A methionine on one helix of the target, the chromosome segregation protein ParM from Serratia, sits at the heart of this site, covered by a cluster of the binder's phenylalanines. Around it lie more nonpolar side chains and a scattering of arginines. The binder is a helical miniprotein of 92 residues.

Target sequence: MPAPSKPGRLSAIQKDVLFLLASIEARGNDRPVPVATLLQMINRVRVESVFATNFRASCHTLGARQLVNTFRNEQRHLALMLTDNGRECAALIVAKRTQVS

Starting binder: QLPEMTPEERREFFRQFDRFLDEVANGAFDGFDDAFFSEEEEDMLAAMTPEELRRYNRRTQRQIQEYMRETGEIFEEFFRFFRIYFGPFLSA

A model of the two together, with the target as the first chain:
């Protein structure tokens, strides 16, 4: 059971997604990011790969919490973009993980 | 800030990151998206028994490893830098 505090309900994977989306936006990206790309990037760092089904569920949770918007393009690919609330949350995650004063 | 990257190495990493994002936009991961994150896949998953889902997870995990091997060959230097730069900041 995750911690009961409101900020502590995000999983490590969900925090990674928010961190990466913020980093990609910092590169000037203005388009939703396909979830396959995010999963590949996360699985490059992890010892054990995340199942696609679990990753899909994590992305839907972020959407349900209104931290990301979900999109389907004409090819029906699932993609994510930060909301304003998601950017605020991601900024806190980035600051904590990079120790930015 | 990563103490082990010079400013030039960081600039080169971000040039490769931008190139990687361009390749994503050009469809480099379309097969992966089609295989695991399509709307049709979601409907199929909702209808599975627990045994079917376990079998699906095992099968698709092997497919994911294959896609990772292929993209790792194409984006080898980028993913090497990516692991150095982002590894300390992402969960392991």

All structures here, and every rise or fall in binding, are computed predictions that no measurement has confirmed. Each candidate makes two swaps in the template, the best design so far, which at first is the starting binder.

## Candidate 1: positions 61 and 86

The swaps are Q to M at position 61 and F to H at position 86. The glutamine hydrogen-bonds to the backbone of target S49, and the phenylalanine lies against target F19, L20 and S23. Computed binding goes down sharply. Methionine touches S49 without the hydrogen bond, while histidine bonds to S23 but leaves L20. Either the lost bond or a polar ring on a greasy patch could be responsible.

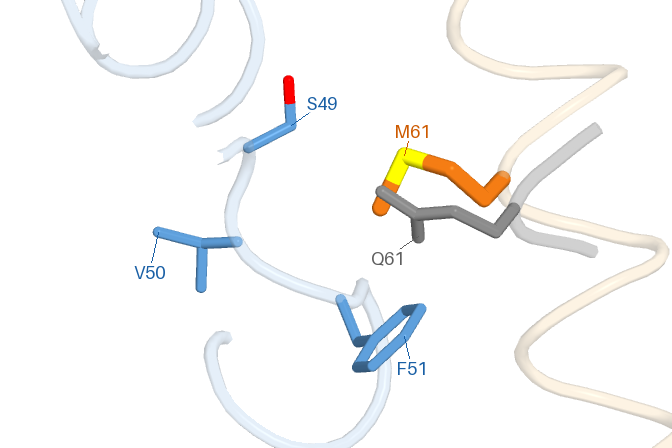
Q to M at position 61, with the old side chain gray, the new one orange and target S49, V50 and F51 blue. Dashes in these pictures mark polar contacts in a single prediction; only those that persist from model to model count as bonds in the text.

## Candidate 2: positions 25 and 71

A to N at position 25 changes a helix 1 residue with no lasting contact, and T to I at position 71 changes one that hydrogen-bonds to target Q40 and R44. The pair comes out ahead in the prediction and becomes the template. Asparagine reaches a target loop, hydrogen-bonding to N29 and, through its backbone, to R31, while isoleucine rests on Q40. The new loop attachment plausibly helps, though neither swap is tested alone.

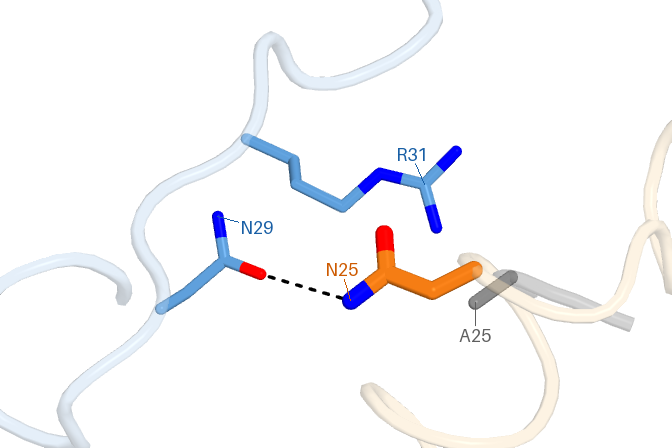
A to N at position 25, beside target N29 and R31.

## Candidate 3: positions 18 and 92

D to Y at position 18 replaces the salt-bridge partner of target R27, and A to L at position 92 enlarges a terminal residue that grazes target R46. This is expected to be a much weaker binder. Tyrosine engages target N29 and R31 instead, and neighbouring binder residues F17, F20 and L21 each lose some packing. Since the leucine makes little contact, the disturbed helix 1 is the likelier cause.

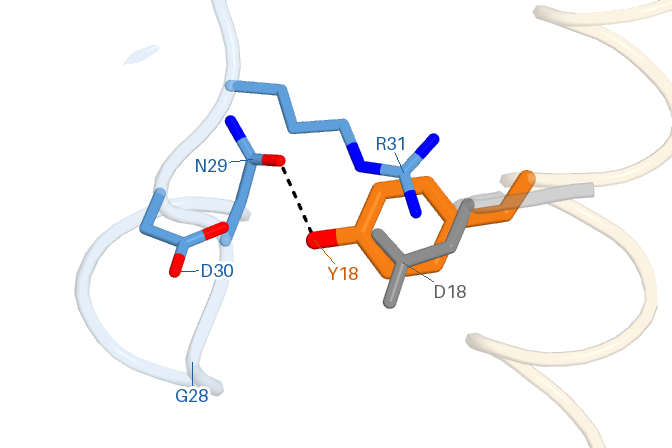
D to Y at position 18 near target N29 and R31, with the old binder laid onto the new pose.

## Candidate 4: positions 72 and 90

Here G to S at position 72 accompanies L to R at position 90. The glycine only brushes target Q40, whereas the leucine nestles among target D16, F19, L20 and V45. The candidate scores far below the template. Its placement is too uncertain for contacts to be read, but a charge in that largely nonpolar spot is a reasonable suspect.

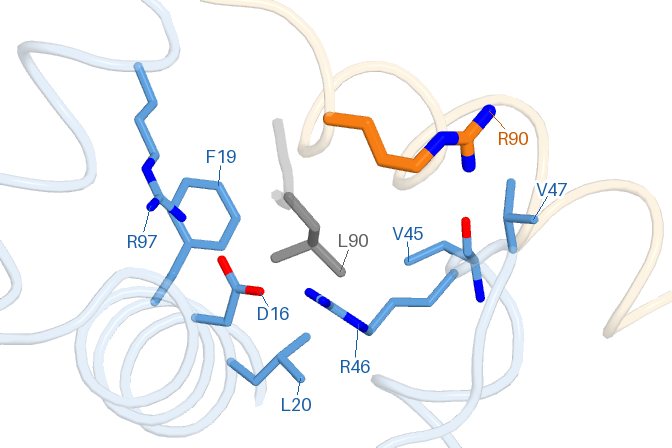
L to R at position 90, laid onto the earlier design's pose near target D16, F19, L20 and V45.

## Candidate 5: positions 68 and 91

M to V at position 68 shortens a side chain lying on target Q40 and N43. S to A at position 91 removes a hydroxyl that bonds to target D16 and R46. Computed binding hardly moves, and the template stays. Valine keeps the methionine's contacts and alanine keeps a backbone bond to D16, which suggests that the hydroxyl adds little.

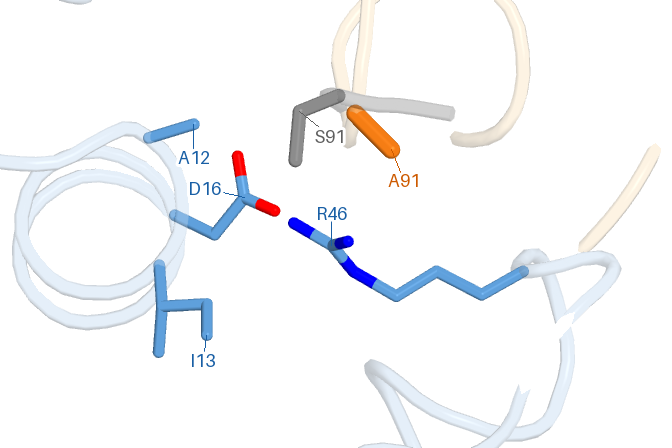
S to A at position 91, with target D16 and R46.

## Candidate 6: positions 20 and 29

The swaps are F to M at position 20, which touches target T37 and M41, and F to N at position 29, which covers target A36, T37 and Q40. The result comes out far behind in the prediction. Methionine scarcely reaches its partners, and asparagine hydrogen-bonds to T37 and Q40. Those bonds apparently cannot make up for the lost aromatic packing along this target helix.

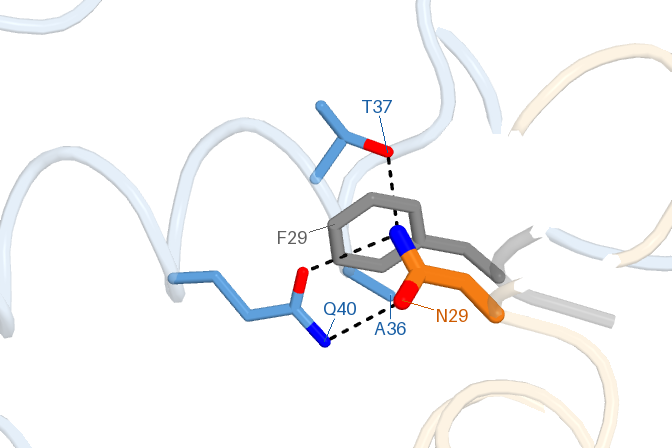
F to N at position 29, facing target A36, T37 and Q40.

## Candidate 7: positions 89 and 90

F to H at position 89 alters a ring resting on target F19, R97 and T98, and L to Y at position 90 alters its neighbour on target D16, F19, L20 and V45. Computed binding goes down steeply. Histidine still meets F19 and R97, but tyrosine finds no stable contact. As with arginine earlier, a larger, more polar residue may not fit the leucine's place, although the histidine could share the blame.

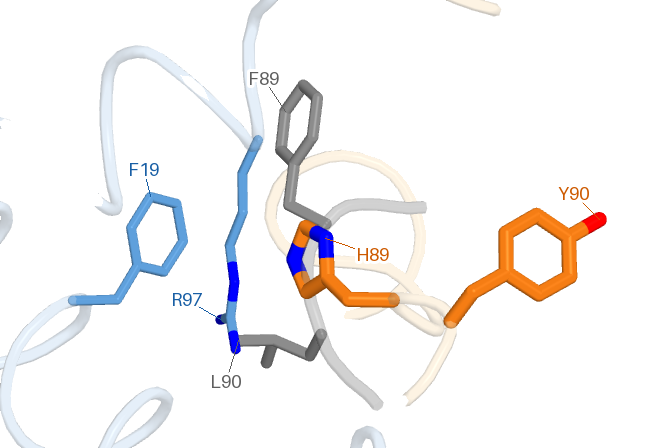
L to Y at position 90 and F to H at position 89 near target F19 and R97, with the old binder laid onto the new pose.

## Candidate 8: positions 30 and 36

Helix 2 receives D to H at position 30, which leans on target H77, and F to Y at position 36, whose backbone bonds to target R56. A much weaker binder is expected. Both new residues only skim the target, and binder V24 and F29 come away from target T37. The spreading losses hint that this stretch no longer seats well.

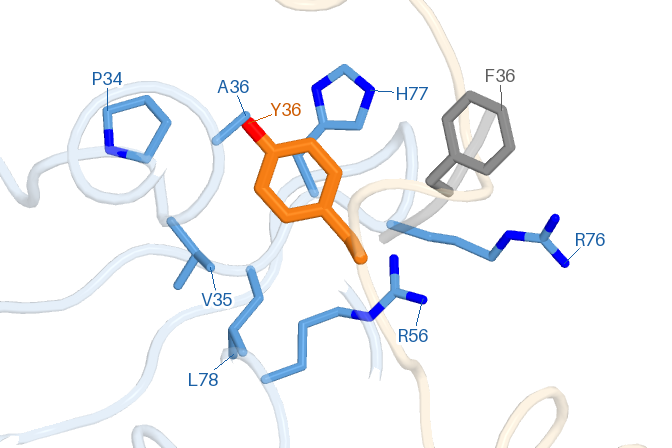
F to Y at position 36, with target A36, R56 and H77 among the residues drawn.

## Candidate 9: positions 14 and 89

This candidate makes F to L at position 14, against target R27, and F to L at position 89, against target F19, R97 and T98. It scores level with the template, which is retained. The leucines preserve these contacts except for T98, so a smaller nonpolar side chain seems sufficient at both places.

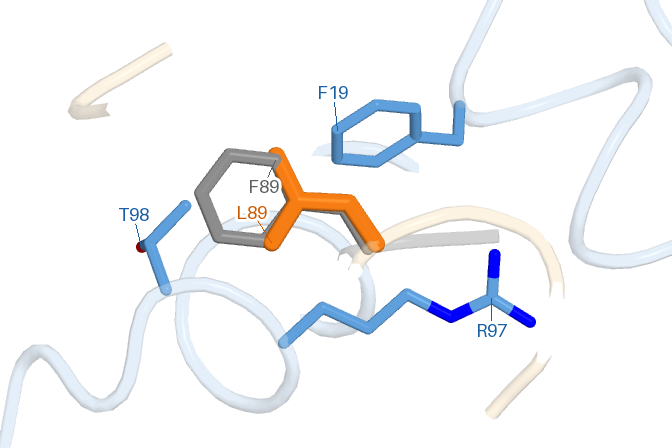
F to L at position 89, beside target F19, R97 and T98.

## Candidate 10: positions 32 and 82

F to E at position 32 replaces a ring on target A36, and F to W at position 82 enlarges one set among target L20, M41, R44 and V45. The prediction puts this pair far behind. Glutamate makes no lasting contact, tryptophan keeps L20 and M41 but gives up R44 and V45, and the binder shifts. Despite a new bond to the M41 backbone, the larger ring may fit poorly, compounding the lost packing at position 32.

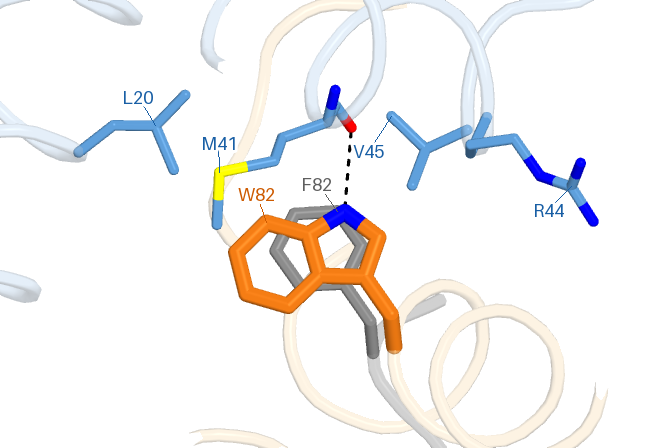
F to W at position 82, among target L20, M41, R44 and V45.

## Candidate 11: positions 32 and 71

F to Y at position 32, on target A36, comes with I to P at position 71, on target Q40. Computed binding goes down by a wide margin. Tyrosine stays on A36 and bonds to its backbone, but proline loses Q40, as does the backbone bond from binder M68. Proline lacks the amide hydrogen a helix needs and may distort helix 4; the tyrosine's effect cannot be separated.

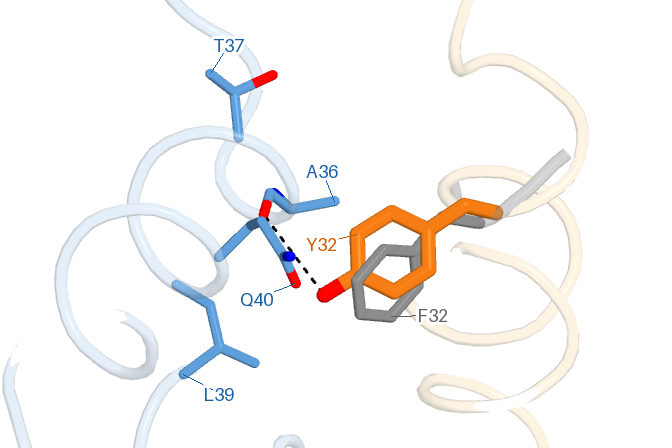
F to Y at position 32, near target A36, T37, L39 and Q40.

## Candidate 12: positions 68 and 79

The swaps are M to F at position 68, which meets target Q40 and N43, and F to W at position 79, which spans target Q40, M41 and R44. The candidate scores below the template. Tryptophan keeps the same partners, while phenylalanine loses N43 and the backbone bond to Q40. Binder F29 also loses packing, so the added bulk may unsettle the fit around the target helix.

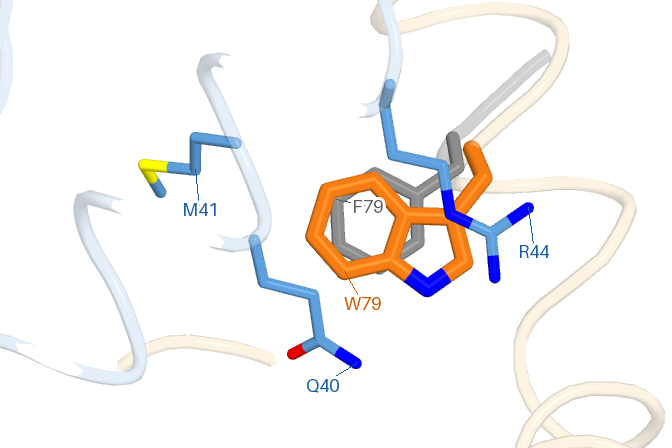
F to W at position 79, over target Q40, M41 and R44.

## Candidate 13: positions 25 and 79

N to S at position 25 shortens the link to target N29 and R31, and F to L at position 79 trims the side chain on target Q40, M41 and R44. This is expected to be a far weaker binder. Serine loses the loop hydrogen bonds, and leucine holds only R44. Both residues probably lack the reach of those they replace.

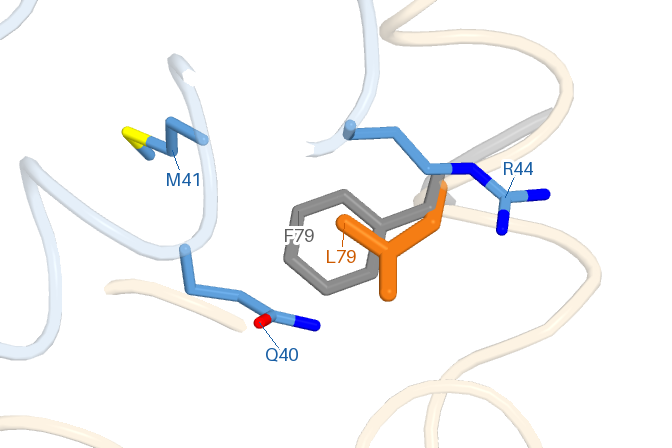
F to L at position 79, with target Q40, M41 and R44.

## Candidate 14: positions 80 and 92

R to A at position 80 and A to N at position 92 change residues that merely graze target R44 and R46, respectively. Predicted binding is essentially unchanged, and neither swap is kept. The new alanine has no steady partner and the asparagine only brushes target V45, R46 and V47, as might be expected of peripheral positions.

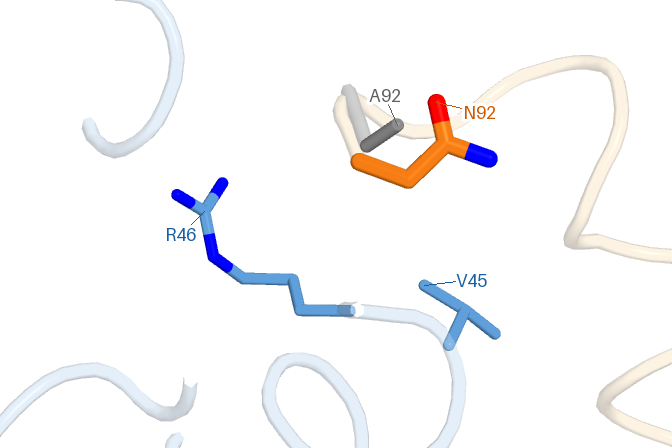
A to N at position 92, next to target V45 and R46.

## Candidate 15: positions 39 and 45

Helix 3 takes E to P at position 39, which forms a salt bridge with target R76, and L to T at position 45, which touches target T53. Computed binding goes up, and both swaps enter the template. Proline lies against target R72 and R76, while threonine keeps T53 and adds a hydrogen bond to target R56. The gain could come from that bond or from proline stiffening the start of the helix, where it is usually well tolerated.

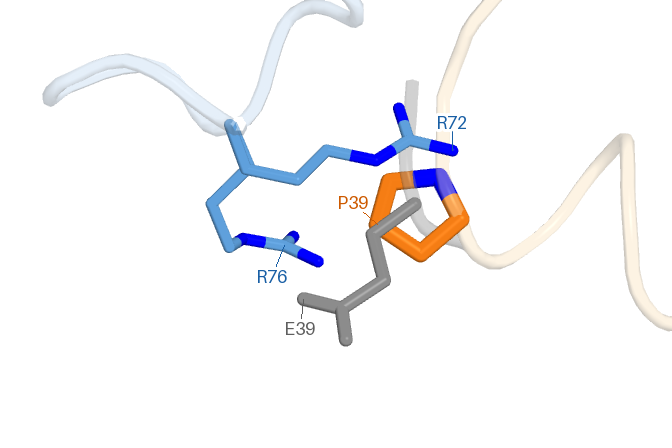
E to P at position 39, beside target R72 and R76.

## Candidate 16: positions 72 and 89

G to A at position 72, just within reach of target Q40, is paired with F to L at position 89, on target F19, R97 and T98. The prediction shows no real difference, so the template stands. Alanine remains marginal, and leucine keeps F19 and the backbone bond to R97. Again the ring at position 89 appears dispensable.

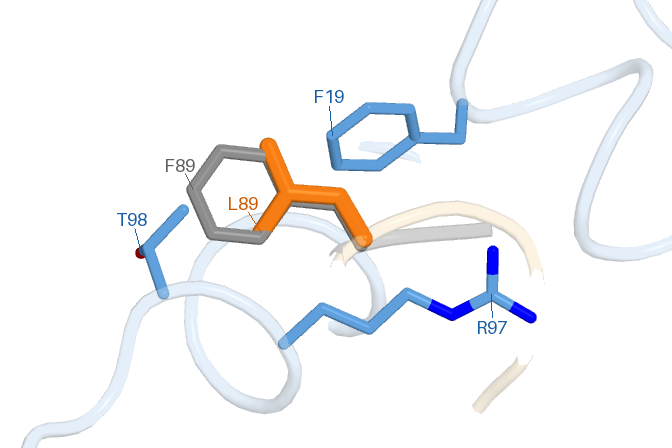
F to L at position 89, facing target F19, R97 and T98.

## Candidate 17: positions 32 and 79

This candidate combines F to E at position 32, on target A36, with F to W at position 79, on target Q40, M41 and R44. It comes out behind in the prediction. Tryptophan retains its partners, but glutamate disengages, and binder V24 and F29 lose packing nearby. Thinner nonpolar cover over target A36 and T37 is a plausible cause, to which either swap may contribute.

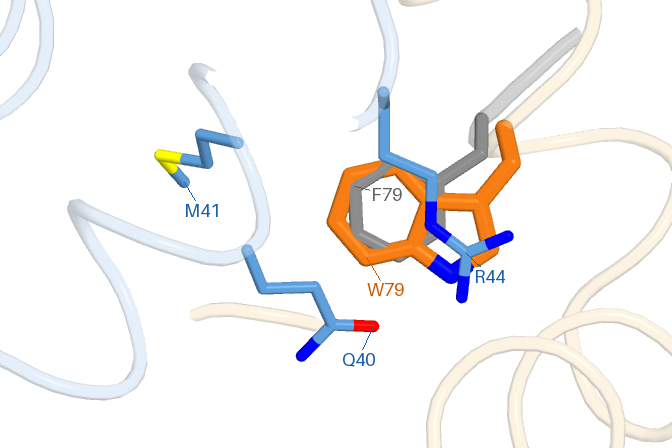
F to W at position 79, against target Q40, M41 and R44.

## Candidate 18: positions 5 and 68

M to L at position 5 changes a loop residue with no regular target contact, and M to F at position 68 changes the one on target Q40 and N43. A weaker binder is expected. Leucine stays out of contact, while phenylalanine keeps Q40 and trades N43 for target L39. Together with candidate 12, this suggests that a ring suits position 68 poorly, though the contacts do not clearly explain why.

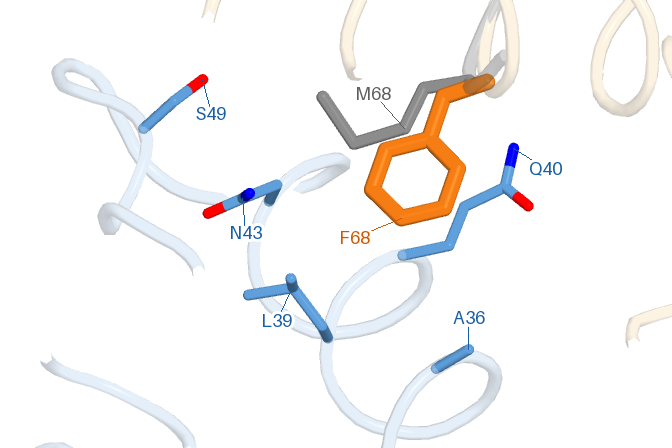
M to F at position 68, near target L39, Q40 and N43.

## What the target asks of a binder

The best design overall is candidate 15, which scores far above the starting binder in the prediction. It carries A to N at position 25, E to P at position 39, L to T at position 45 and T to I at position 71.

Final binder: QLPEMTPEERREFFRQFDRFLDEVNNGAFDGFDDAFFSPEEEDMTAAMTPEELRRYNRRTQRQIQEYMREIGEIFEEFFRFFRIYFGPFLSA

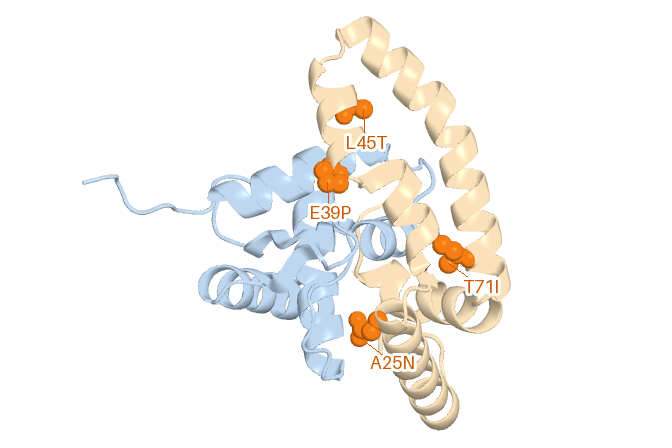
The final complex, with the target pale blue, the binder pale orange and the side chains that differ from the start as orange spheres.

The predictions favor close nonpolar cover of two target helices. Binder F17, F20, F29, F32, F37, F79 and F82 line the stretch from target V35 to V45, with M41 in the middle, while binder F86 and L90 cover target F19 and L20. Leucine appears to serve as well as phenylalanine at binder positions 14 and 89, and position 68 accepts methionine or valine.

Around this core, the favored design keeps binder D18 paired with target R27 and adds hydrogen bonds from binder N25 to target N29 and from binder T45 to target R56. Those additions arrive with binder I71 and P39, respectively, so the credit belongs to the pairs.

The predictions argue against polar or charged replacements in the core, larger rings at binder positions 68, 79 and 82, a smaller side chain at 79, and proline at 71. Each warning rests on paired swaps, but together they favor preserving the size and nonpolar character of the core while seeking new hydrogen bonds at its rim.